# Side-chain recognition between a minibinder and an Actinomadura serine protease

The target was a serine protease from Actinomadura: MRISRARARLFAGLMGMAAVACALPAHAEAQEKPVGVYLLTVTPDHGFAVTKRLRCRPDGGTHHAASRACDQLEAADGEIGRIPEQTGMCTLEMAPVRISAEGTWRGRPRHFARDYPNRCLAVRDTGGILFR

The starting design was an 81-residue minibinder: MAMSDRQYRQYMRLVRELGRAARALGGSRRFAREYRRFRRDLRRAHRRRASYREFQRIARRFGRKTRNDPGYRRYLEALQQ

Co-folded model of the target and the binder:
């Protein structure tokens, strides 16, 4: 009994498919839930409010120093009021500002709001990073 | 709007830090007199529940009176770094 020439040519075409099919990690993009998420707002008494997003673990968002900010929050269990104040000099400028945060840390809500005589004191009182 | 007691204590702590730093950096007797006046005026304004604008006026007057003091200028230069 004779084997058709058409069957022999189909074997050569299948070699290319095996290399492609083995390379796809179907599970590479497991969605990571962040440990913390914050909206951080600085509101001057005269001027526009500025809000930055902070995501922790993985670190990101629009905050310029997300990894350092997330390190401080992690040491404080996500409680901004527990972050040690930064040392350093401040201006005597009287330019009232409110800082605030709304977010979650390990599934628990976190709220912070405080008024200051100037931004330098607001930044210093909260560890020097979060509201810079 | 009036300064809260907490905000006042924070500001007065800063004022004391500044006074110590400027004296250590070579503040004059004139600076010392203007600094005492500054503290007195701040205490009076807080007792009267004055607005932030009054605190601004007091702080600006202190700055004008002391801007050429060698110790205070060194303090201000340190802030710029």
């Amino acid at each position: 009994m004779r084997i058709s020439r058409a069957r022999a040519r189909l074997f050569a075409g299948l070699m290319g498919m095996a290399a492609v099919a083995c390379a796809l990690p179907a599970h590479a993009e497991a969605q990571e839930k962040p440990v913390g998420v914050y909206l951080l707002t600085v509101t001057p008494d005269h001027g526009f409010a500025v809000t930055k997003r902070l995501r922790c673990r993985p670190d990101g968002g629009t905050h310029h120093a997300a990894s350092r900010a997330c390190d401080q929050l992690e040491a404080a269990d996500g409680e901004i009021g527990r972050i040690p104040e930064q040392t350093g000099m401040c201006t005597l400028e009287m330019a009232p500002v409110r800082i605030s945060a709304e977010g979650t840390w390990r599934g628990r809500p976190r709220h912070f709001a405080r008024d200051y005589p100037n931004r330098c004191l607001a930044v210093r009182d909260t560890g020097g990073i979060l509201f810079r | 709007m009036a300064m809260s007691d907490r905000q006042y204590r924070q500001y007065m702590r800063l004022v004391r830090e500044l006074g110590r730093a400027a004296r250590a950096l070579g503040g004059s007797r004139r600076f010392a007199r203007e600094y005492r006046r500054f503290r007195r005026d701040l205490r009076r304004a807080h007792r009267r529940r004055a607005s932030y604008r009054e605190f601004q006026r007091i702080a600006r007057r202190f700055g004008r009176k002391t801007r050429n003091d060698p110790g205070y200028r060194r303090y201000l230069e340190a802030l710029q770094q």

Every structure and binding outcome described here was predicted by computation, and none was measured.

## The first helix and target residues D115 to P117

Round 1 changed the binder from M to W at position 3, Q to I at position 7, L to Y at position 14 and A to V at position 78. Predicted affinity was far lower. The original side chains had touched target M94, P117, L92 and M89, among others, but the variant could not be placed reliably. Added bulk may have disturbed the fit, and the starting sequence remained the working design.

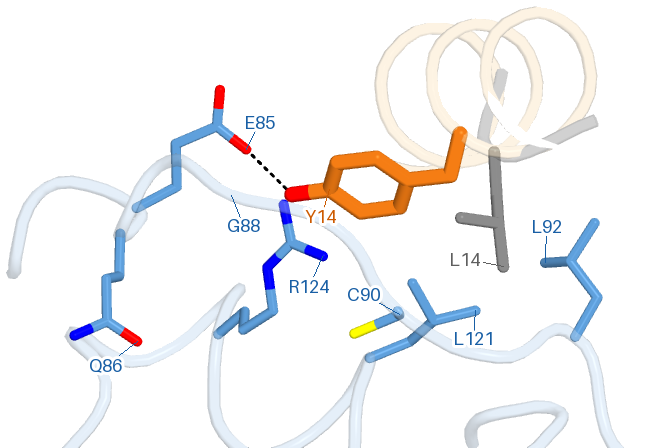
L to Y at position 14 near target C90, L92 and L121, with the old side chain gray, the new one orange and target residues blue. Here and below, any dashes link polar atoms that lie close in one sampled model; the text counts only contacts that most of the models share.

Round 2 tried Q to V at position 7, in the first helix, and gave a predicted gain. Glutamine had hydrogen-bonded to the backbone of target D115. Valine gave up that bond but lay against target D115, Y116 and P117, suggesting that compact nonpolar packing suited this patch. The variant became the working design.

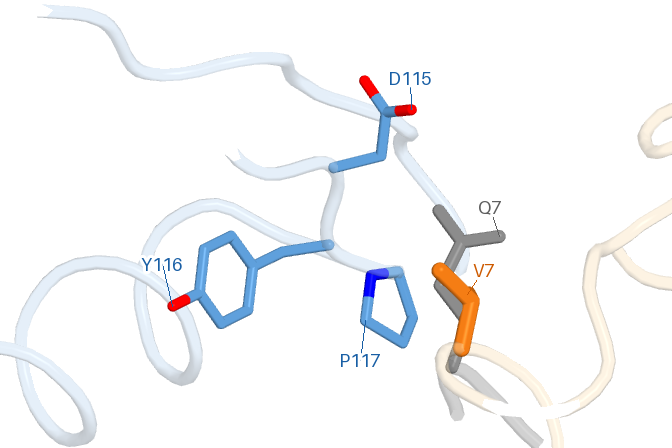
Q to V at position 7, beside target D115, Y116 and P117.

Round 3 combined Q to N at position 10, F to Y at position 55, Q to M at position 56 and Y to P at position 75. The result was predicted to bind more weakly and was dropped. Position 10 shifted from target Y116 to L121, while positions 56 and 75 lost backbone hydrogen bonds to target M94 and C90. Proline may also have distorted the fourth helix.

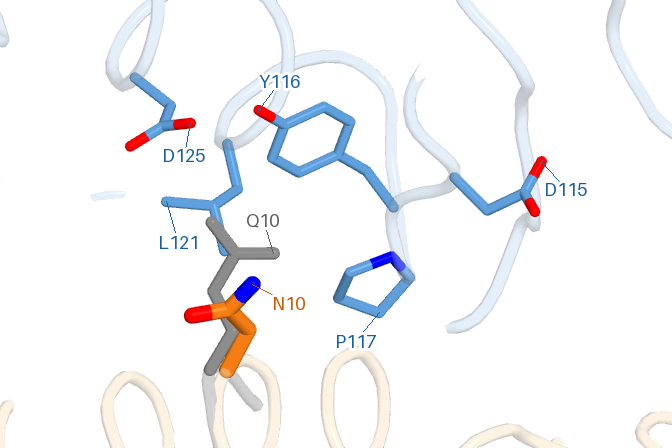
Q to N at position 10, near target Y116 and L121.

In round 4, R to Y at position 13, L to I at position 18, Y to F at position 52 and L to A at position 79 left predicted affinity about the same. The salt bridge to target E85 disappeared, and the short alanine no longer reached target C90 or T91. Binder I18 and F52 preserved their predecessors' packing. None of these replacements was kept.

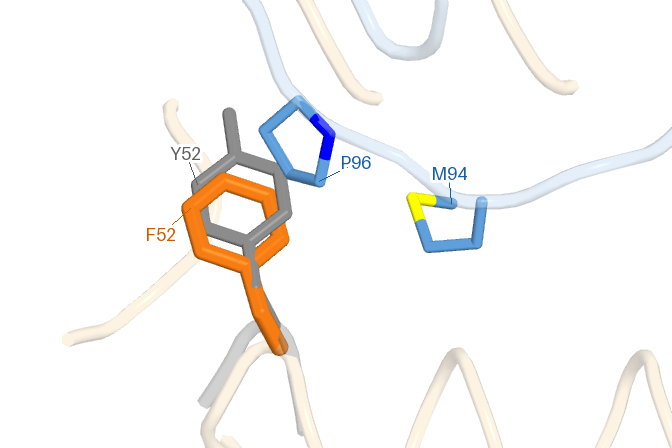
Y to F at position 52, beside target M94 and P96.

## The surface around target L92 and L121

Round 5 made one replacement in the first helix, V to Y at position 15, for a large predicted loss. Both side chains only grazed target L92, although binder F62 lost contact with that residue. The contacts did little to explain the size of the loss, and valine stayed.

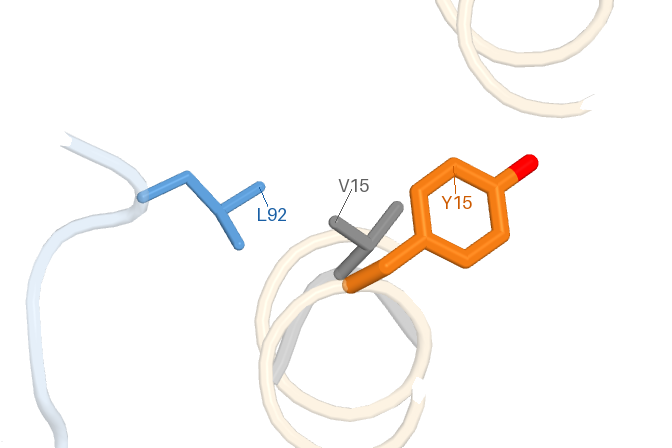
V to Y at position 15, near target L92.

Round 6 introduced L to F at position 14, E to A at position 17, Q to E at position 56 and F to Y at position 62. This set was expected to reduce affinity sharply and was discarded. Alanine could not sustain the salt bridge to target R124. Position 14 lost target C90, position 62 lost L92, and position 56 lost its backbone bond to M94, so no single cause stood out.

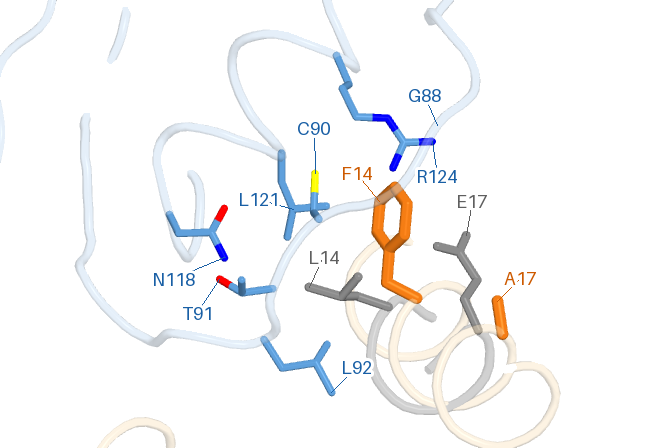
L to F at position 14 and E to A at position 17, near target C90, L92, L121 and R124.

Round 7 brought M to F at position 3, V to L at position 7, L to V at position 14 and H to N at position 46. Predicted affinity was much lower, and the working design stood. The nonpolar replacements kept the same target partners, while binder position 46, in the second helix, made no lasting contact before or after. The contacts left this result unexplained.

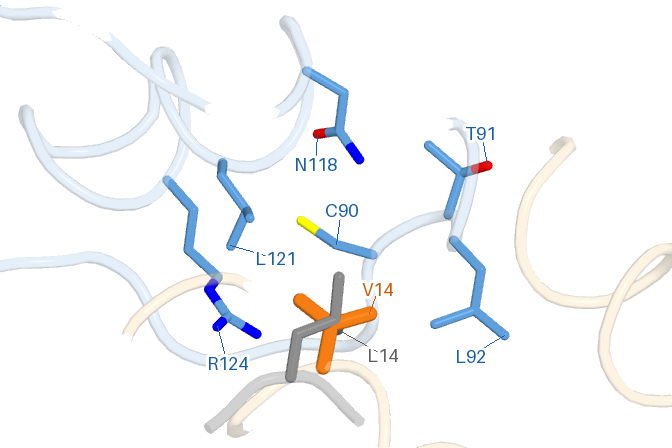
L to V at position 14, among target C90, L92 and L121.

## The edges near target R114 and M94

Round 8 tested R to D at position 6, Q to Y at position 10, Y to R at position 11 and F to M at position 38. The predicted loss was large, and the set was abandoned. No dependable bound arrangement emerged. Binder Y11 and F38 had both rested on target L92, so losing their rings may have mattered, though the effects could not be separated.

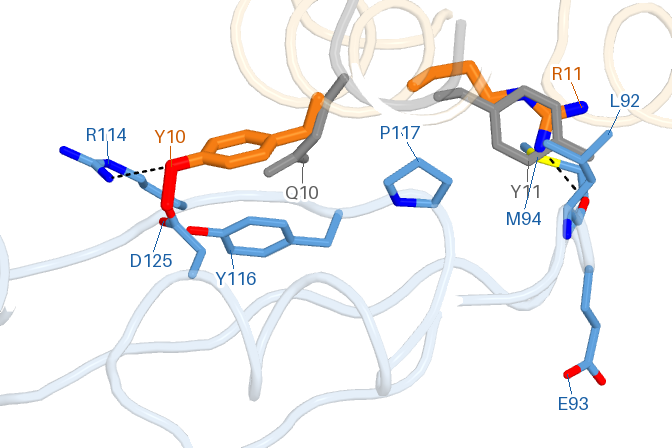
Q to Y at position 10 and Y to R at position 11, near target L92, M94, Y116 and P117.

Round 9 replaced only R to K at position 6, early in the first helix, and the variant was predicted to bind far more weakly. Both residues formed a salt bridge with target D125 and sat near the like-charged target R114. Lysine, however, lost arginine's packing on R114 and its bond to the target D115 backbone, perhaps leaving the repulsion less well compensated. It was not adopted.

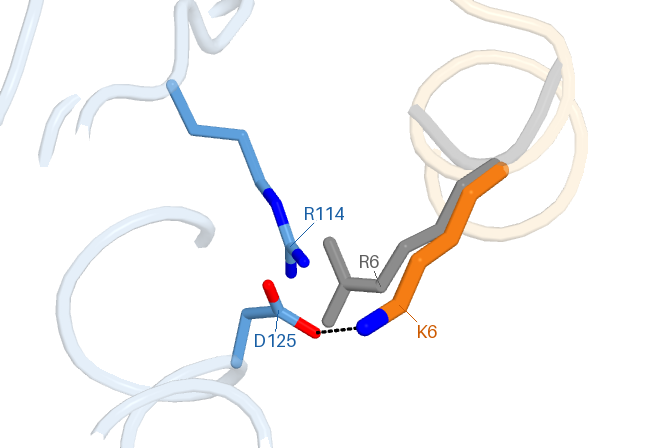
R to K at position 6 near target R114 and D125, with the old binder laid onto the new pose.

Round 10 joined R to E at position 6, Y to W at position 52, Q to R at position 56 and Y to W at position 75. Together they were expected to enhance affinity. Glutamate turned the repulsion with target R114 into a salt bridge. In the third helix, W52 retained target M94 and P96 and added a hydrogen bond to target D45. Binder R56 and W75 gave up backbone bonds but packed against target M94, and M89 and L92, respectively. All four entered the working design, with none individually credited.

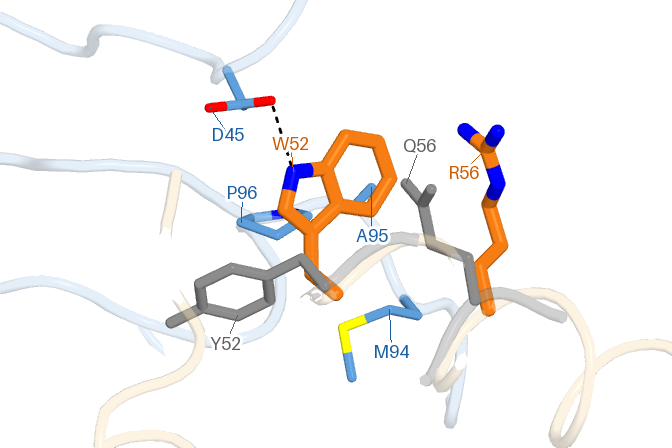
Y to W at position 52 and Q to R at position 56, near target D45, M94 and P96.

## The patch at target C90 and L121

In round 11, L to A at position 14 left predicted affinity essentially unchanged. Alanine lost target C90 but still touched L121, and binder A21 gained contact with target M89. A full leucine therefore seemed unnecessary at this point on the first helix, although it stayed in the working design.

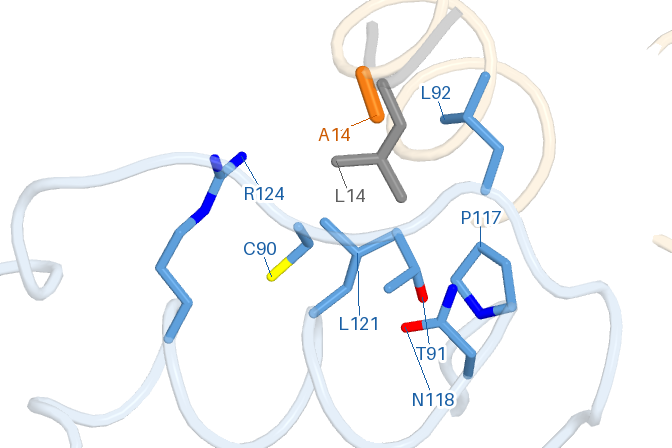
L to A at position 14, near target C90 and L121.

Round 12 comprised M to Y at position 1, L to M at position 14, R to V at position 56 and A to L at position 78. Predicted affinity fell steeply, and none was retained. The terminal tyrosine bonded to target D115, while binder V7 and Q10 lost their contacts there. Position 14 also traded target L121 for M89, suggesting an unfavorable shift of the first helix.

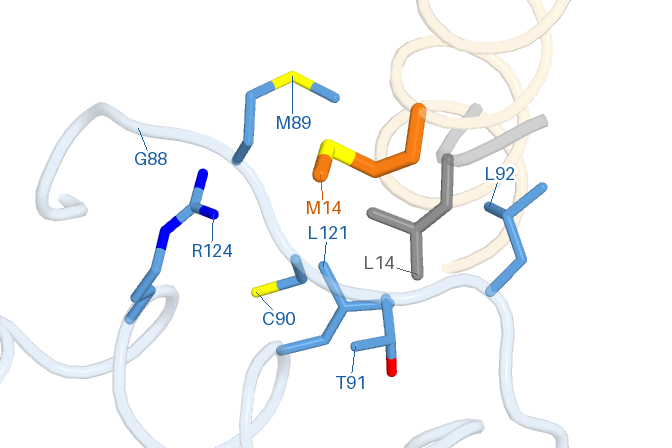
L to M at position 14, near target M89, C90 and L121.

Round 13 applied Q to R at position 10, R to K at position 13, L to K at position 14 and R to V at position 56. The variant was predicted to bind much more weakly and was set aside. Binder R10 formed salt bridges with target E85 and D125 but left the Y116 and P117 patch. Binder K14 brought charge against target L121, and binder E17 lost target R124. The new ion pairs apparently could not offset the disruption.

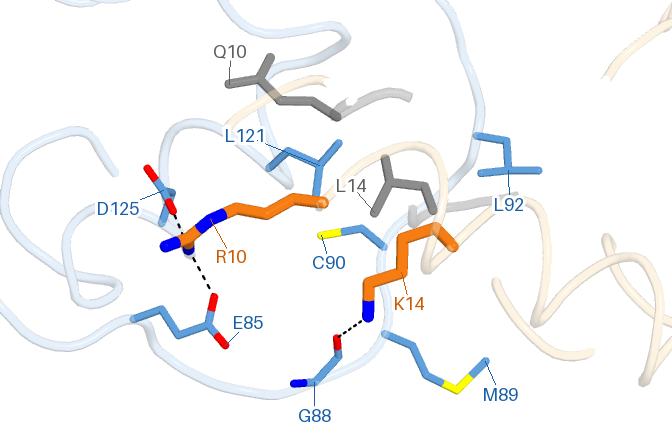
L to K at position 14 and Q to R at position 10, near target E85, G88, L121 and D125.

## Target M94, L92 and the charged rim

Round 14, M to E at position 3 in the binder's opening loop, produced a predicted loss. Methionine had leaned on target M94, whereas glutamate found no steady partner, and binder W52 also lost target D45. A charged group probably suited this nonpolar neighbor poorly, and methionine remained.

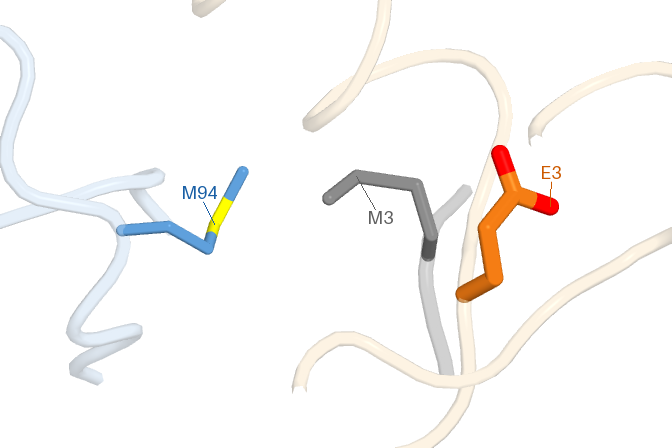
M to E at position 3, near target M94.

With L to M at position 18 in round 15, predicted affinity was higher. Both side chains reached from the first helix to target L92, so the contacts offered no clear explanation. The flexible, unbranched methionine may have fitted more comfortably. It was carried into the working design.

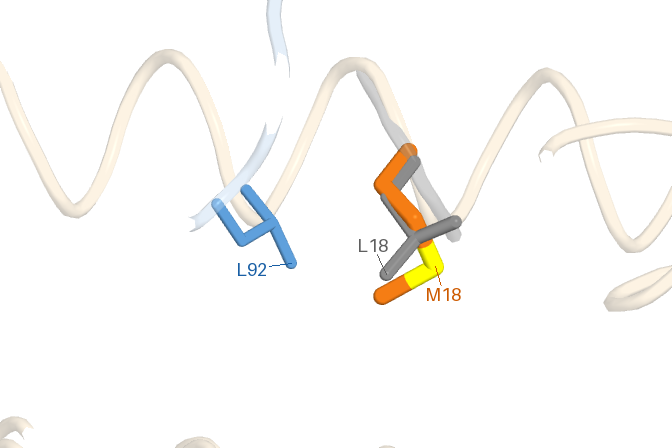
L to M at position 18, beside target L92.

Round 16 tried E to D at position 6, with no appreciable change in predicted affinity. The shorter acid still formed the salt bridge to target R114, suggesting some latitude in reach. Glutamate was retained.

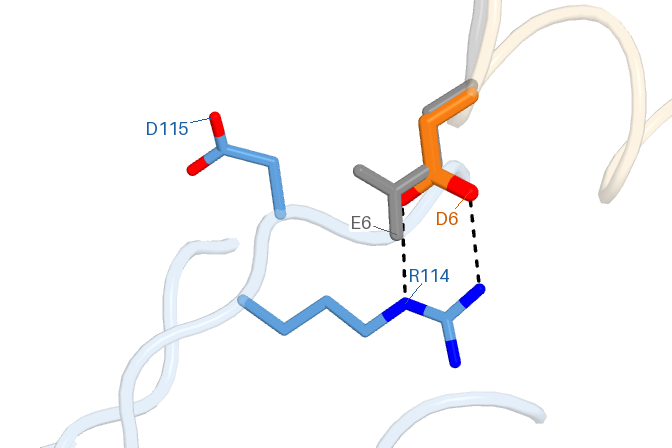
E to D at position 6, near target R114 and D115.

Round 17 tested Y to R at position 11 alone, which was expected to reduce affinity greatly. Arginine preserved the hydrogen bond to the target L92 backbone and still touched target M94 and P117. However, both it and binder F38 lost their packing on L92. The aromatic ring thus appeared to supply a fit that the bond could not provide alone, and tyrosine stayed.

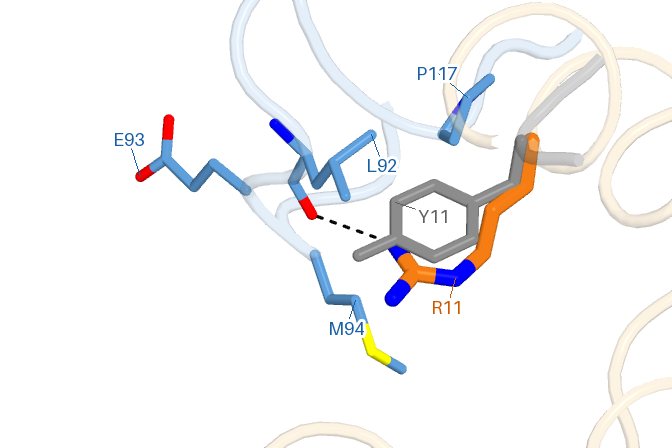
Y to R at position 11, among target L92, M94 and P117.

In round 18, R to E at position 13 left predicted affinity about level. The charge reversal removed both an attraction to target E85 and a repulsion from target R124. These may have roughly cancelled, consistent with round 4. The working design was unchanged.

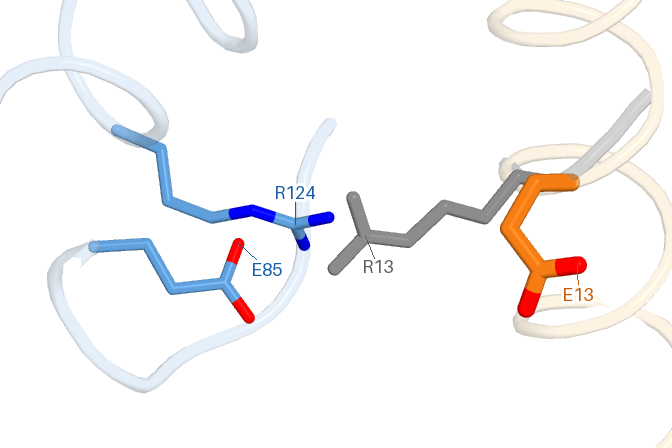
R to E at position 13, near target E85 and R124.

Round 19 combined E to Q at position 6, L to A at position 14, F to R at position 55 and A to L at position 59. Predicted affinity was similar, and the set was not kept. Glutamine exchanged the target R114 salt bridge for a bond to the D115 backbone, and alanine again lost target C90. In the third helix, R55 still touched target M94, while L59 packed on target L92 and M94, possibly offsetting losses elsewhere.

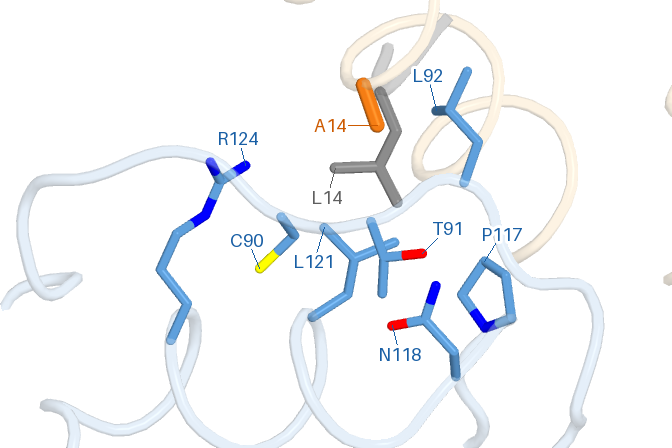
L to A at position 14, near target C90, L92 and L121.

## The interface as a whole

The best design, reached in round 15, was predicted with a confident interface and far higher affinity than the start: MAMSDEVYRQYMRLVREMGRAARALGGSRRFAREYRRFRRDLRRAHRRRASWREFRRIARRFGRKTRNDPGYRRWLEALQQ

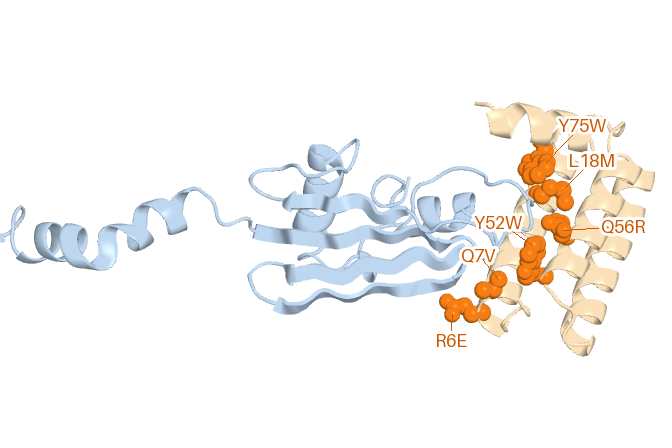
The final complex, with the target pale blue, the binder pale orange and side chains that differ from the start as orange spheres.

The predictions favored nonpolar cover over target L92, M94 and P117. The clearest preferences were for aromatic Y11, compact V7, flexible M18 and nonpolar M3 on the binder. Its W52 and W75 extended that cover, though they were tested only as part of a group, while F38, F55 and L79 completed the packing.

At the rim, the favored design placed an acid at position 6 opposite target R114, E17 opposite target R124, and Q10 against the target D115 backbone. Position 13 tolerated charge reversal, and position 14 tolerated alanine. The predictions argued against lysine at position 6, glutamate at position 3, arginine at position 11 and a bulky tyrosine at position 15.